User: The target is a DUF4178 domain-containing protein from Acinetobacter: MIKATIMEPSRPLLKTICFTDSLGGCFRIAYFDKNGVPVLERWDEVHLDKSRIQSTSILVGADYKLVAYRTHLWNSQNKPLGSEDYKLVDDEFQLINRCVIEIYSPNDPIRRKDIWYDSNNNPRYMCIEENDNFKIYTPDGQEIDVEGYGVFFYENLKDFETIDEIVQQILKAATEKLLAG

The starting minibinder is: GIDLDLFAYYLKASLEELFELAKKSKKRFVSVEFFITDSDGNVYSVELIYDKKKDKLIVFIKKL

Co-folded model of the target and the binder:
């Protein structure tokens, strides 16, 4: 039996609906904007051997048309394995980016490595959690700065007076460095 | 160009969710993601990652 349950929103400005299976597991979450239009969905799918769980995030673009989605893969112990980004190109969804995630033991100075590949399987960058730091590297091992890859860092968040201040800092940086218009 | 009011709306909602996740989760890193398009049809992935130990926000913006 499938039930739809309105959850209290994890995003105060967005409404969510959780669809649960007969065992009480939520297998689909839909997020809606302030006008009630769906803007994001996540679907969870468990493989028959229970060796991994796949979820898919569906993006509805600014005209409320499906234009992209990202799939996330986990193993049966809820450890992330990777993700794939798809974009609508000429009425077909095409793979644009692929991420492979490596999780290391708790005693390793590297805890997690995310390797991002383009659509031709060429590595683009790596995100590495090492020695209590999260750092980004080019494929040849050079640590990149914010301007090179659309990555921004904001420290001491408790010193910001409002979330709106953080939003404006992100918007300013993104507009100046990466986004046209 | 990007609808900046919509982008701000998604950023604010996502940051609020991110901080709520940080309160509930035992993990050091928590994350939230969303997508946004520009008027030319370009799709951008936005990922927000919060490091609870260092009180540090990491923002990834990628053009798909």
């Amino acid at each position: 039996m499938i039930k739809a349950t309105i959850m209290e929103p994890s995003r105060p400005l967005l409404k969510t609906i959780c669809f649960t299976d007969s065992l009480g597991g939520c297998f689909r979450i839909a997020y809606f904007d302030k006008n009630g239009v769906p803007v994001l969905e996540r679907w969870d799918e468990v493989h028959l051997d229970k060796s991994r769980i796949q979820s898919t995030s569906i993006l509805v673009g600014a005209d409320y048309k499906l234009v992209a989605y990202r799939t996330h893969l986990w193993n049966s112990q809820n450890k992330p394995l990777g993700s794939e980004d798809y974009k609508l190109v000429d009425d077909e969804f095409q793979l644009i980016n692929r991420c492979v995630i490596e999780i290391y033991s708790p005693n390793d100075p590297i805890r997690r490595k995310d390797i991002w590949y383009d659509s031709n399987n060429n590595p683009r960058y790596m995100c590495i959690e090492e020695n209590d730091n999260f750092k980004i590297y080019t494929p040849d091992g050079q640590e990149i700065d914010v301007e090179g890859y659309g990555v921004f860092f904001y420290e001491n968040l408790k010193d910001f007076e409002t979330i709106d201040e953080i939003v404006q800092q992100i918007l300013k940086a993104a507009t100046e460095k990466l986004l046209a218009g | 160009g990007i609808d900046l009011d919509l982008f701000a709306y998604y950023l604010k909602a996502s940051l609020e969710e991110l901080f709520e996740l940080a309160k509930k989760s035992k993990k050091r890193f928590v994350s939230v993601e969303f997508f946004i398009t520009d008027s030319d049809g370009n799709v951008y992935s936005v990922e927000l990652i919060y490091d609870k130990k260092k009180d540090k926000l990491i923002v990834f913006i990628k053009k798909l």

How does it sit?

Reply: The binder's third strand pairs with the target's backbone at G150, F152 and Y154. Its helix lays F7, L11, L15 and F19 against a hydrophobic stretch of the target that includes I163, V167, I170 and L171, while its first two strands reach target R70 and F134. All structures and binding changes here are computed predictions, not experimental observations.

User: What does L4E/R28Q do to the binder?

Reply: Predicted binding is essentially unchanged, so the start remains the running best. In the helix, E4 rests on target L171, which leucine only grazed. In the loop, Q28 gives up arginine's salt bridge to target D132 and finds no lasting partner.

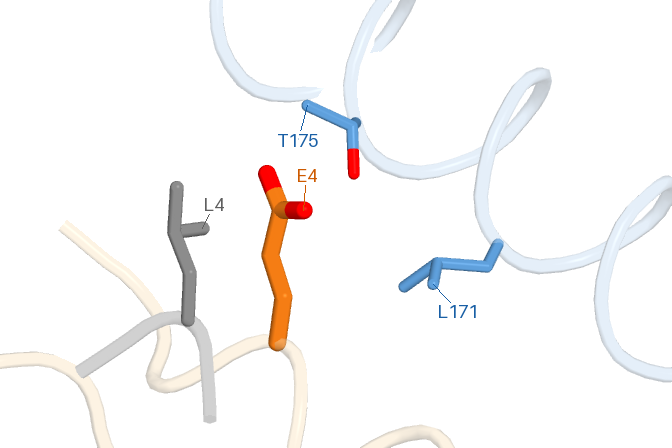
L4E beside target L171 and T175, with the old side chain gray, the new one orange and target residues blue. These views use one predicted model apiece and draw its polar contacts as dashes; only those that persist from model to model count as bonds in the text.

User: And R28Q/I61M?

Reply: The modelled interface improves, making this mutant the running best. Here Q28 hydrogen-bonds to the backbone of target D132, and binder F29 gains contact with target D132, N133 and F134. On the third strand, M61 keeps the backbone bond to target G150 and contact with L178, but leaves F152. A better-seated loop may help, though neither swap is tested alone.

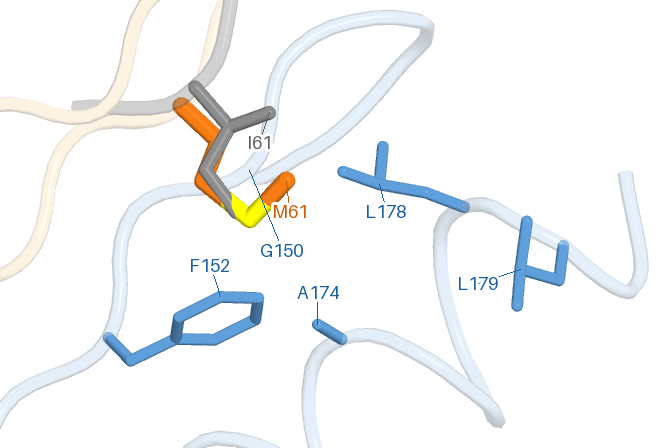
I61M with target G150, F152 and L178.

User: How about I2V/Y50M?

Reply: Affinity is expected to fall. V2, near the binder's tip, picks up target L179, and M50 on the second strand touches target L157 as tyrosine did. However, binder F19 loses L157 and Q28 loses its hydrogen bond, so the cost may be indirect.

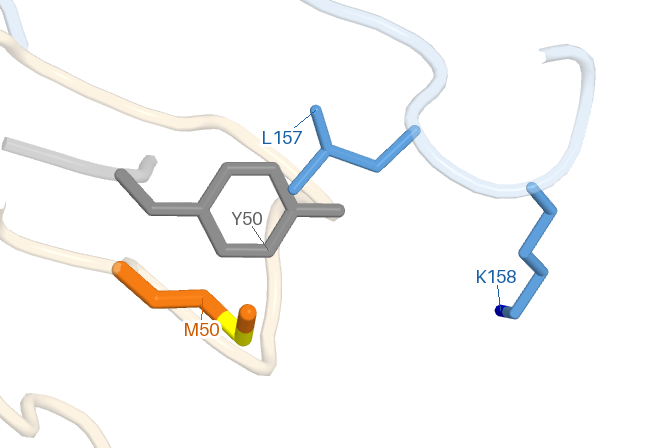
Y50M near target L157 and K158.

User: What happens with F35Y/I58R?

Reply: This pair is predicted to weaken binding, and the pose shifts. On the first strand, Y35 trades target R70 for L40. On the third, binder I58 lay against target F134 and F153; arginine leaves F153 and forms a salt bridge with target E129, but approaches the like-charged R112. That aromatic patch probably prefers a nonpolar partner.

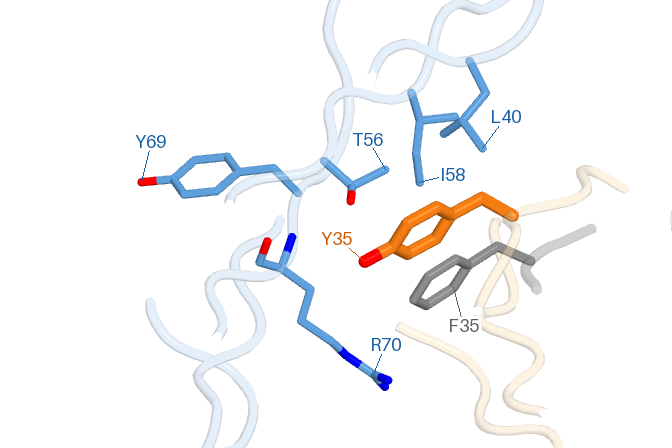
F35Y among target L40, T56, I58 and R70.

User: What about Q28F/F35T?

Reply: The modelled interface deteriorates. Binder F35 covered target T56, I58 and R70, whereas the small threonine merely brushes target V39 and L59. F28 has no side-chain donor to bond with target D132, and binder F29 loses target D132 through F134. Either loss could be responsible.

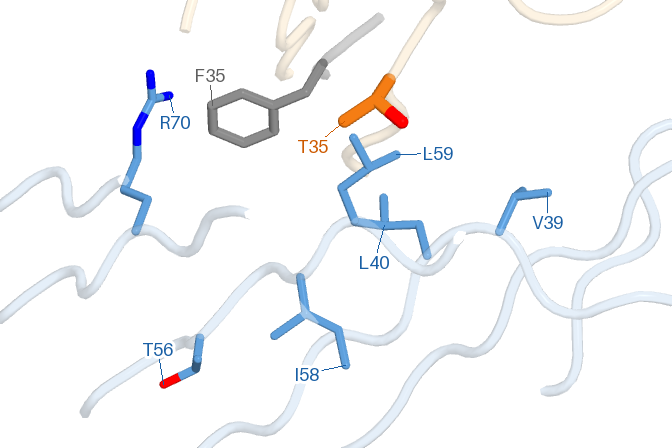
F35T with target V39, T56, I58, L59 and R70.

User: In the helix, A8P/L11Q?

Reply: These swaps are expected to reduce affinity. Binder L11 nestled against target V167, I170 and L171, and the polar glutamine retains only I170. P8 is as peripheral as alanine was, but proline lacks a backbone NH and may strain the helix.

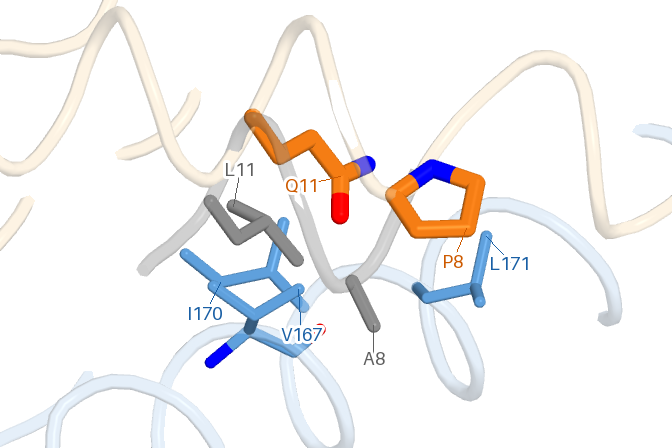
L11Q and A8P facing target V167, I170 and L171.

User: And D55Q/L64Y?

Reply: Weaker binding is predicted. D55, opening the third strand, hydrogen-bonded to the backbone of target N156, L157 and K158, and glutamine loses those bonds. A short carboxylate seems well suited to the backbone at the start of this target helix. The terminal Y64 adds hydrogen bonds to target R70, D85 and K87, apparently without compensating.

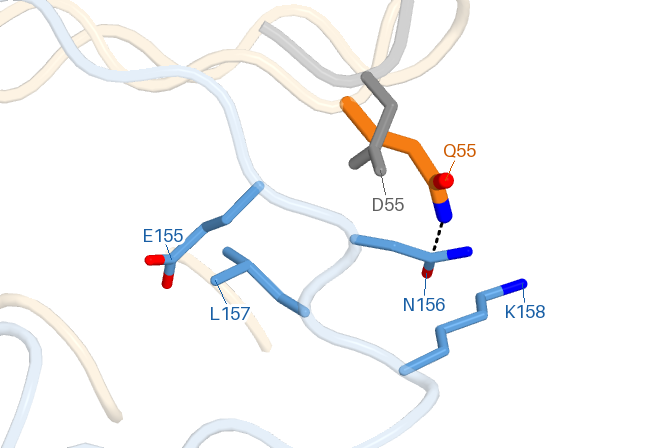
D55Q beside target N156, L157 and K158.

User: What does I58E/K63E give?

Reply: It gives a poorer modelled interface. Binder E58 abandons target F134 and F153 for Y154, while position 63, at the strand's end, makes little contact either way. With arginine also faring poorly at 58, charge of either sign looks unwelcome there.

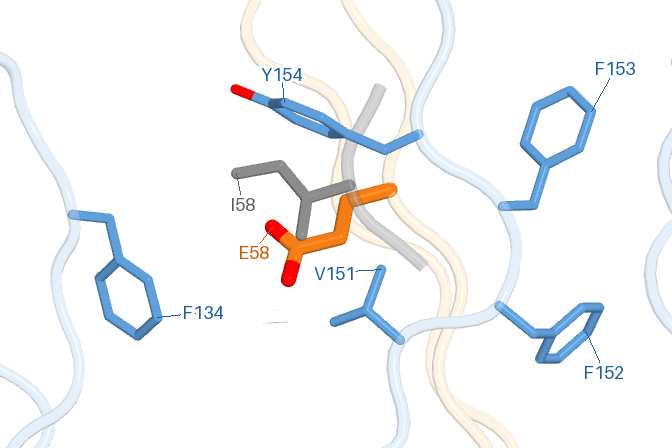
I58E near target F134, F153 and Y154.

User: How does K53E/L57E fare?

Reply: Binding is predicted to weaken sharply, and the binder cannot be placed reliably. Its loop residue K53 formed a salt bridge with target D132, which glutamate would repel. Its strand residue L57 lay against target Y154 and L157, where a carboxylate would probably be costly to bury.

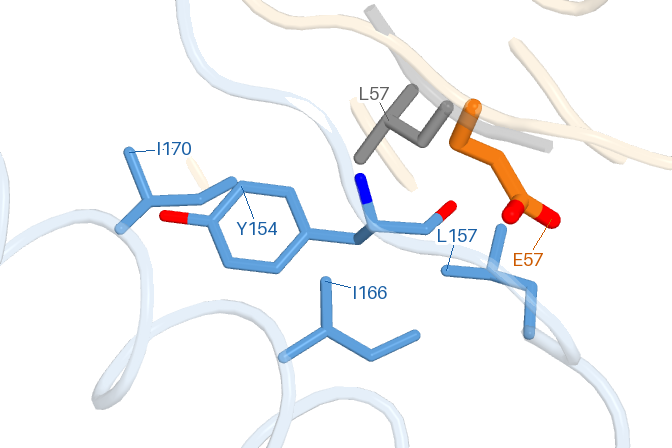
L57E laid onto the earlier design's pose, with target Y154 and L157.

User: What about V59W/M61W?

Reply: Expected affinity drops. Both tryptophans preserve the strand's backbone bonds and the old contacts, W59 with target F152, Y154 and I170, and W61 with L178. W59 even adds target A174. The contacts don't explain the result, though crowding is possible.

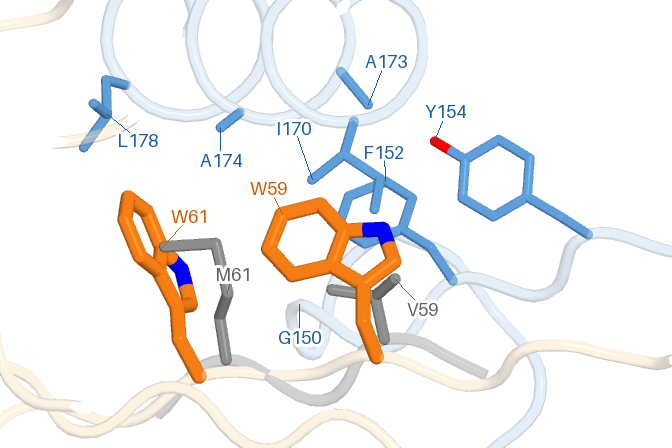
V59W and M61W among target F152, Y154, I170, A174 and L178.

User: And L4N/F60D?

Reply: The modelled interface gets worse. N4 gains contact with target L171, much as glutamate did. On the third strand, F60 spanned target Y125, I136 and V151, but aspartate reaches only V151. Exchanging a ring for a small charge on this largely nonpolar surface is the likelier cause.

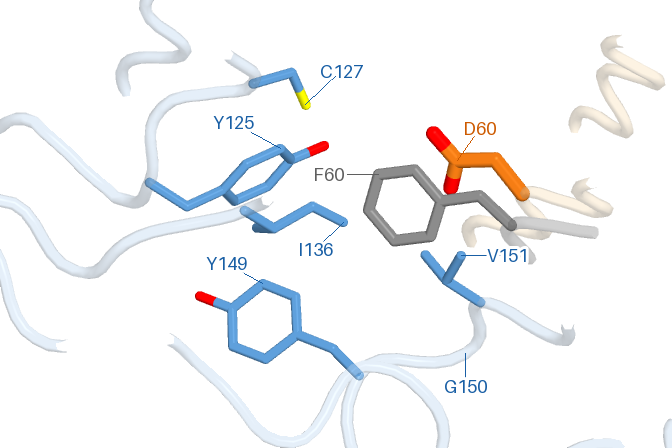
F60D with target Y125, I136 and V151.

User: What comes of L4E/Y10F?

Reply: This mutant is expected to enhance affinity and becomes the running best. E4 settles against target L171 and T175, which leucine only skimmed. Nearby in the helix, F10 keeps tyrosine's contact with target V39, a nonpolar neighbor that offers a hydroxyl nothing. Binder E33 and S45 also gain hydrogen bonds to target H72 and R70, respectively. L4E was earlier part of a neutral pair, which hints at Y10F without isolating it.

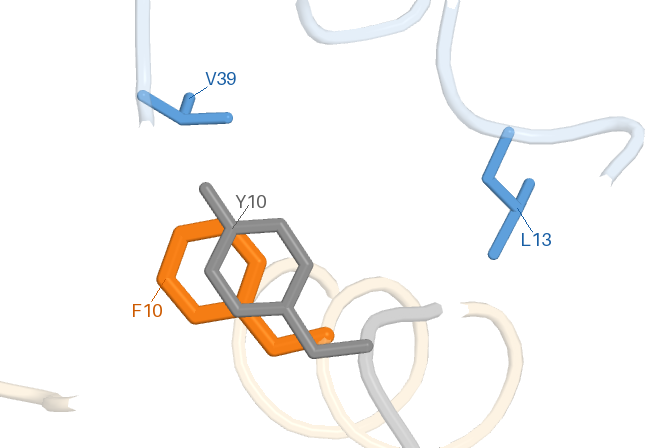
Y10F beside target L13 and V39.

User: How about L11N/F19Y?

Reply: A large loss of affinity is expected, with no trustworthy pose. Binder L11 touched target V167 and I170, and F19 touched target L157, I163 and I166. Both swaps add polar groups to this greasy helix face, and the result agrees with the L11Q mutant in suggesting that 11 should stay hydrophobic.

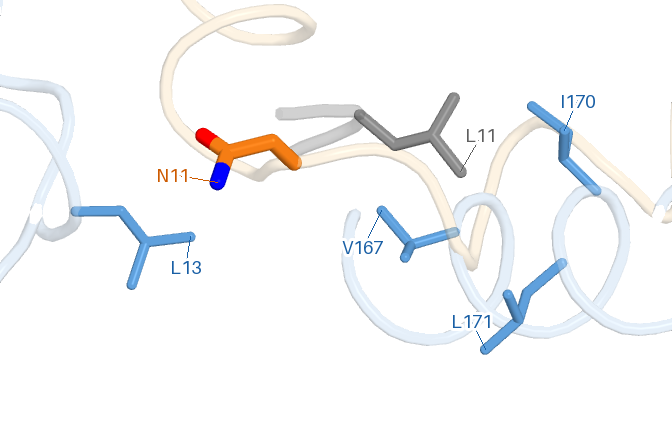
L11N laid onto the earlier design's pose, near target V167, I170 and L171.

User: And L15K/E16R?

Reply: The modelled interface deteriorates severely, leaving the binder's placement uncertain. Binder L15 sat against target I163 and I166, where lysine would probably bury a charge. E16 had only glancing contacts, including target R11, which an arginine might repel.

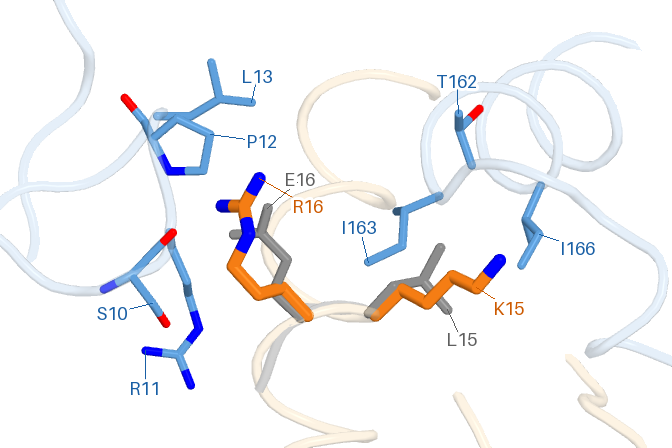
L15K and E16R laid onto the earlier design's pose, with target R11, I163 and I166.

User: What does Y9F/K62E do?

Reply: It is predicted to strengthen binding and takes over as the running best. In the helix, Y9 touched target L13 and K34; F9 instead meets target P12, L14 and Y31, a mostly nonpolar set. Binder S14 and E17 gain hydrogen bonds to target R42 and Y31, respectively. On the third strand, E62 exchanges lysine's hydrogen bond to target Y125 for a salt bridge with R124. Either swap could contribute.

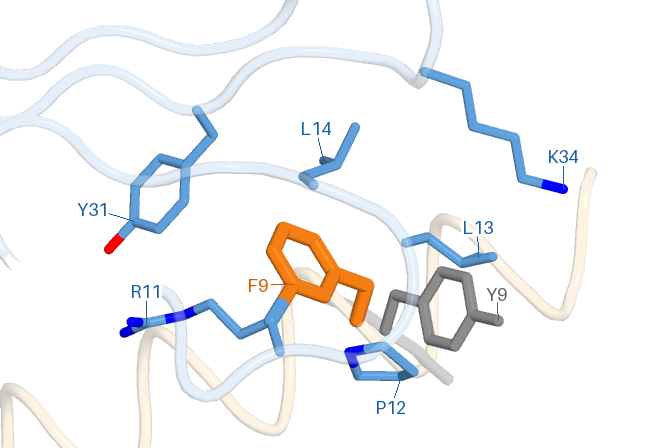
Y9F among target P12, L13, L14, Y31 and K34.

User: What about E33I/I49M?

Reply: Predicted binding weakens. On the first strand, E33 hydrogen-bonded to target T56 and H72, which isoleucine's side chain cannot do, although the backbone bond to target R42 survives. On the second, M49 touches target F134 as before. The lost polar bonds are the more plausible explanation.

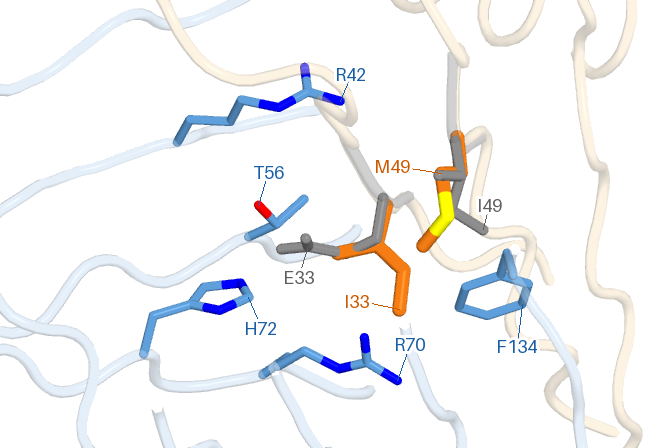
E33I and I49M with target R42, T56, H72 and F134.

User: And G1Y/Q28M?

Reply: These swaps are expected to reduce affinity greatly. Binder G1 had a backbone bond to target G181, while Y1 makes no persistent contact. M28 loses the hydrogen bond to target D132, and binder F29 slips off target N133 and F134. The Q28F mutant showed similar losses, suggesting that this loop prefers a polar residue.

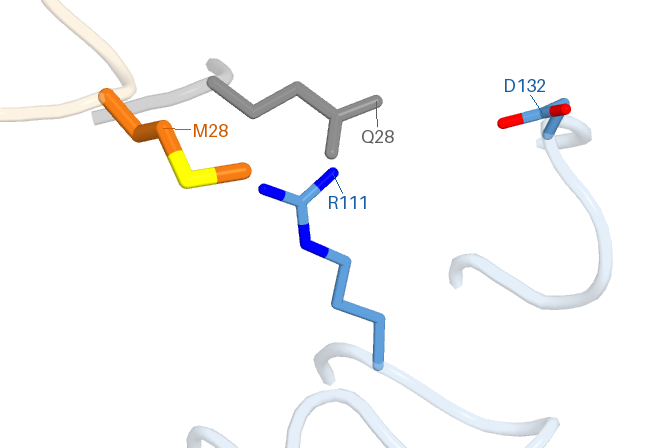
Q28M near target R111 and D132.

User: Which design is best overall?

Reply: The one carrying L4E/Y9F/Y10F/R28Q/I61M/K62E, with a confidently modelled interface and much stronger predicted binding than the start: GIDEDLFAFFLKASLEELFELAKKSKKQFVSVEFFITDSDGNVYSVELIYDKKKDKLIVFMEKL

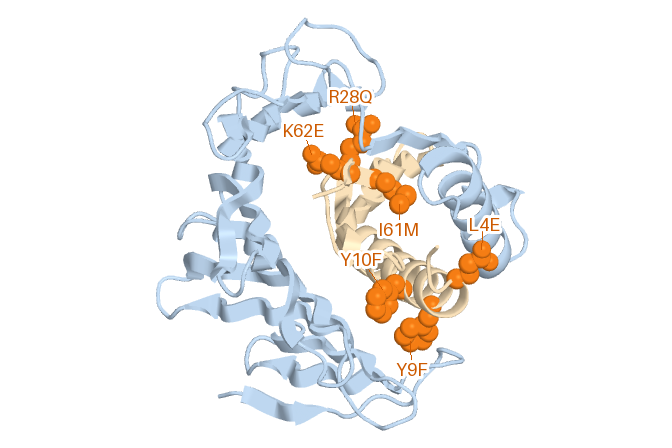
The final complex, with the target pale blue, the binder pale orange and side chains that differ from the start as orange spheres.

User: So what does this target want from a binder?

Reply: The predictions favor a strand paired along target G150 to Y154, with hydrophobic side chains at binder positions 57 to 61 and aspartate at 55 to engage the target's backbone. They also favor a nonpolar helix face, with L11, L15 and F19 against the target's L157 to L171 region, phenylalanines at 9 and 10, and another at 35 on the first strand.

Around that core, they favor matched polar partners: binder Q28 and K53 for target D132, binder E33 for target T56 and H72, and binder E62 for target R124. They argue against polar or charged residues at binder 11, 15, 57, 58 and 60, nonpolar ones at 28 and 33, proline within the helix, and tryptophans together at 59 and 61. Since the swaps come in pairs, each single-position preference remains an inference.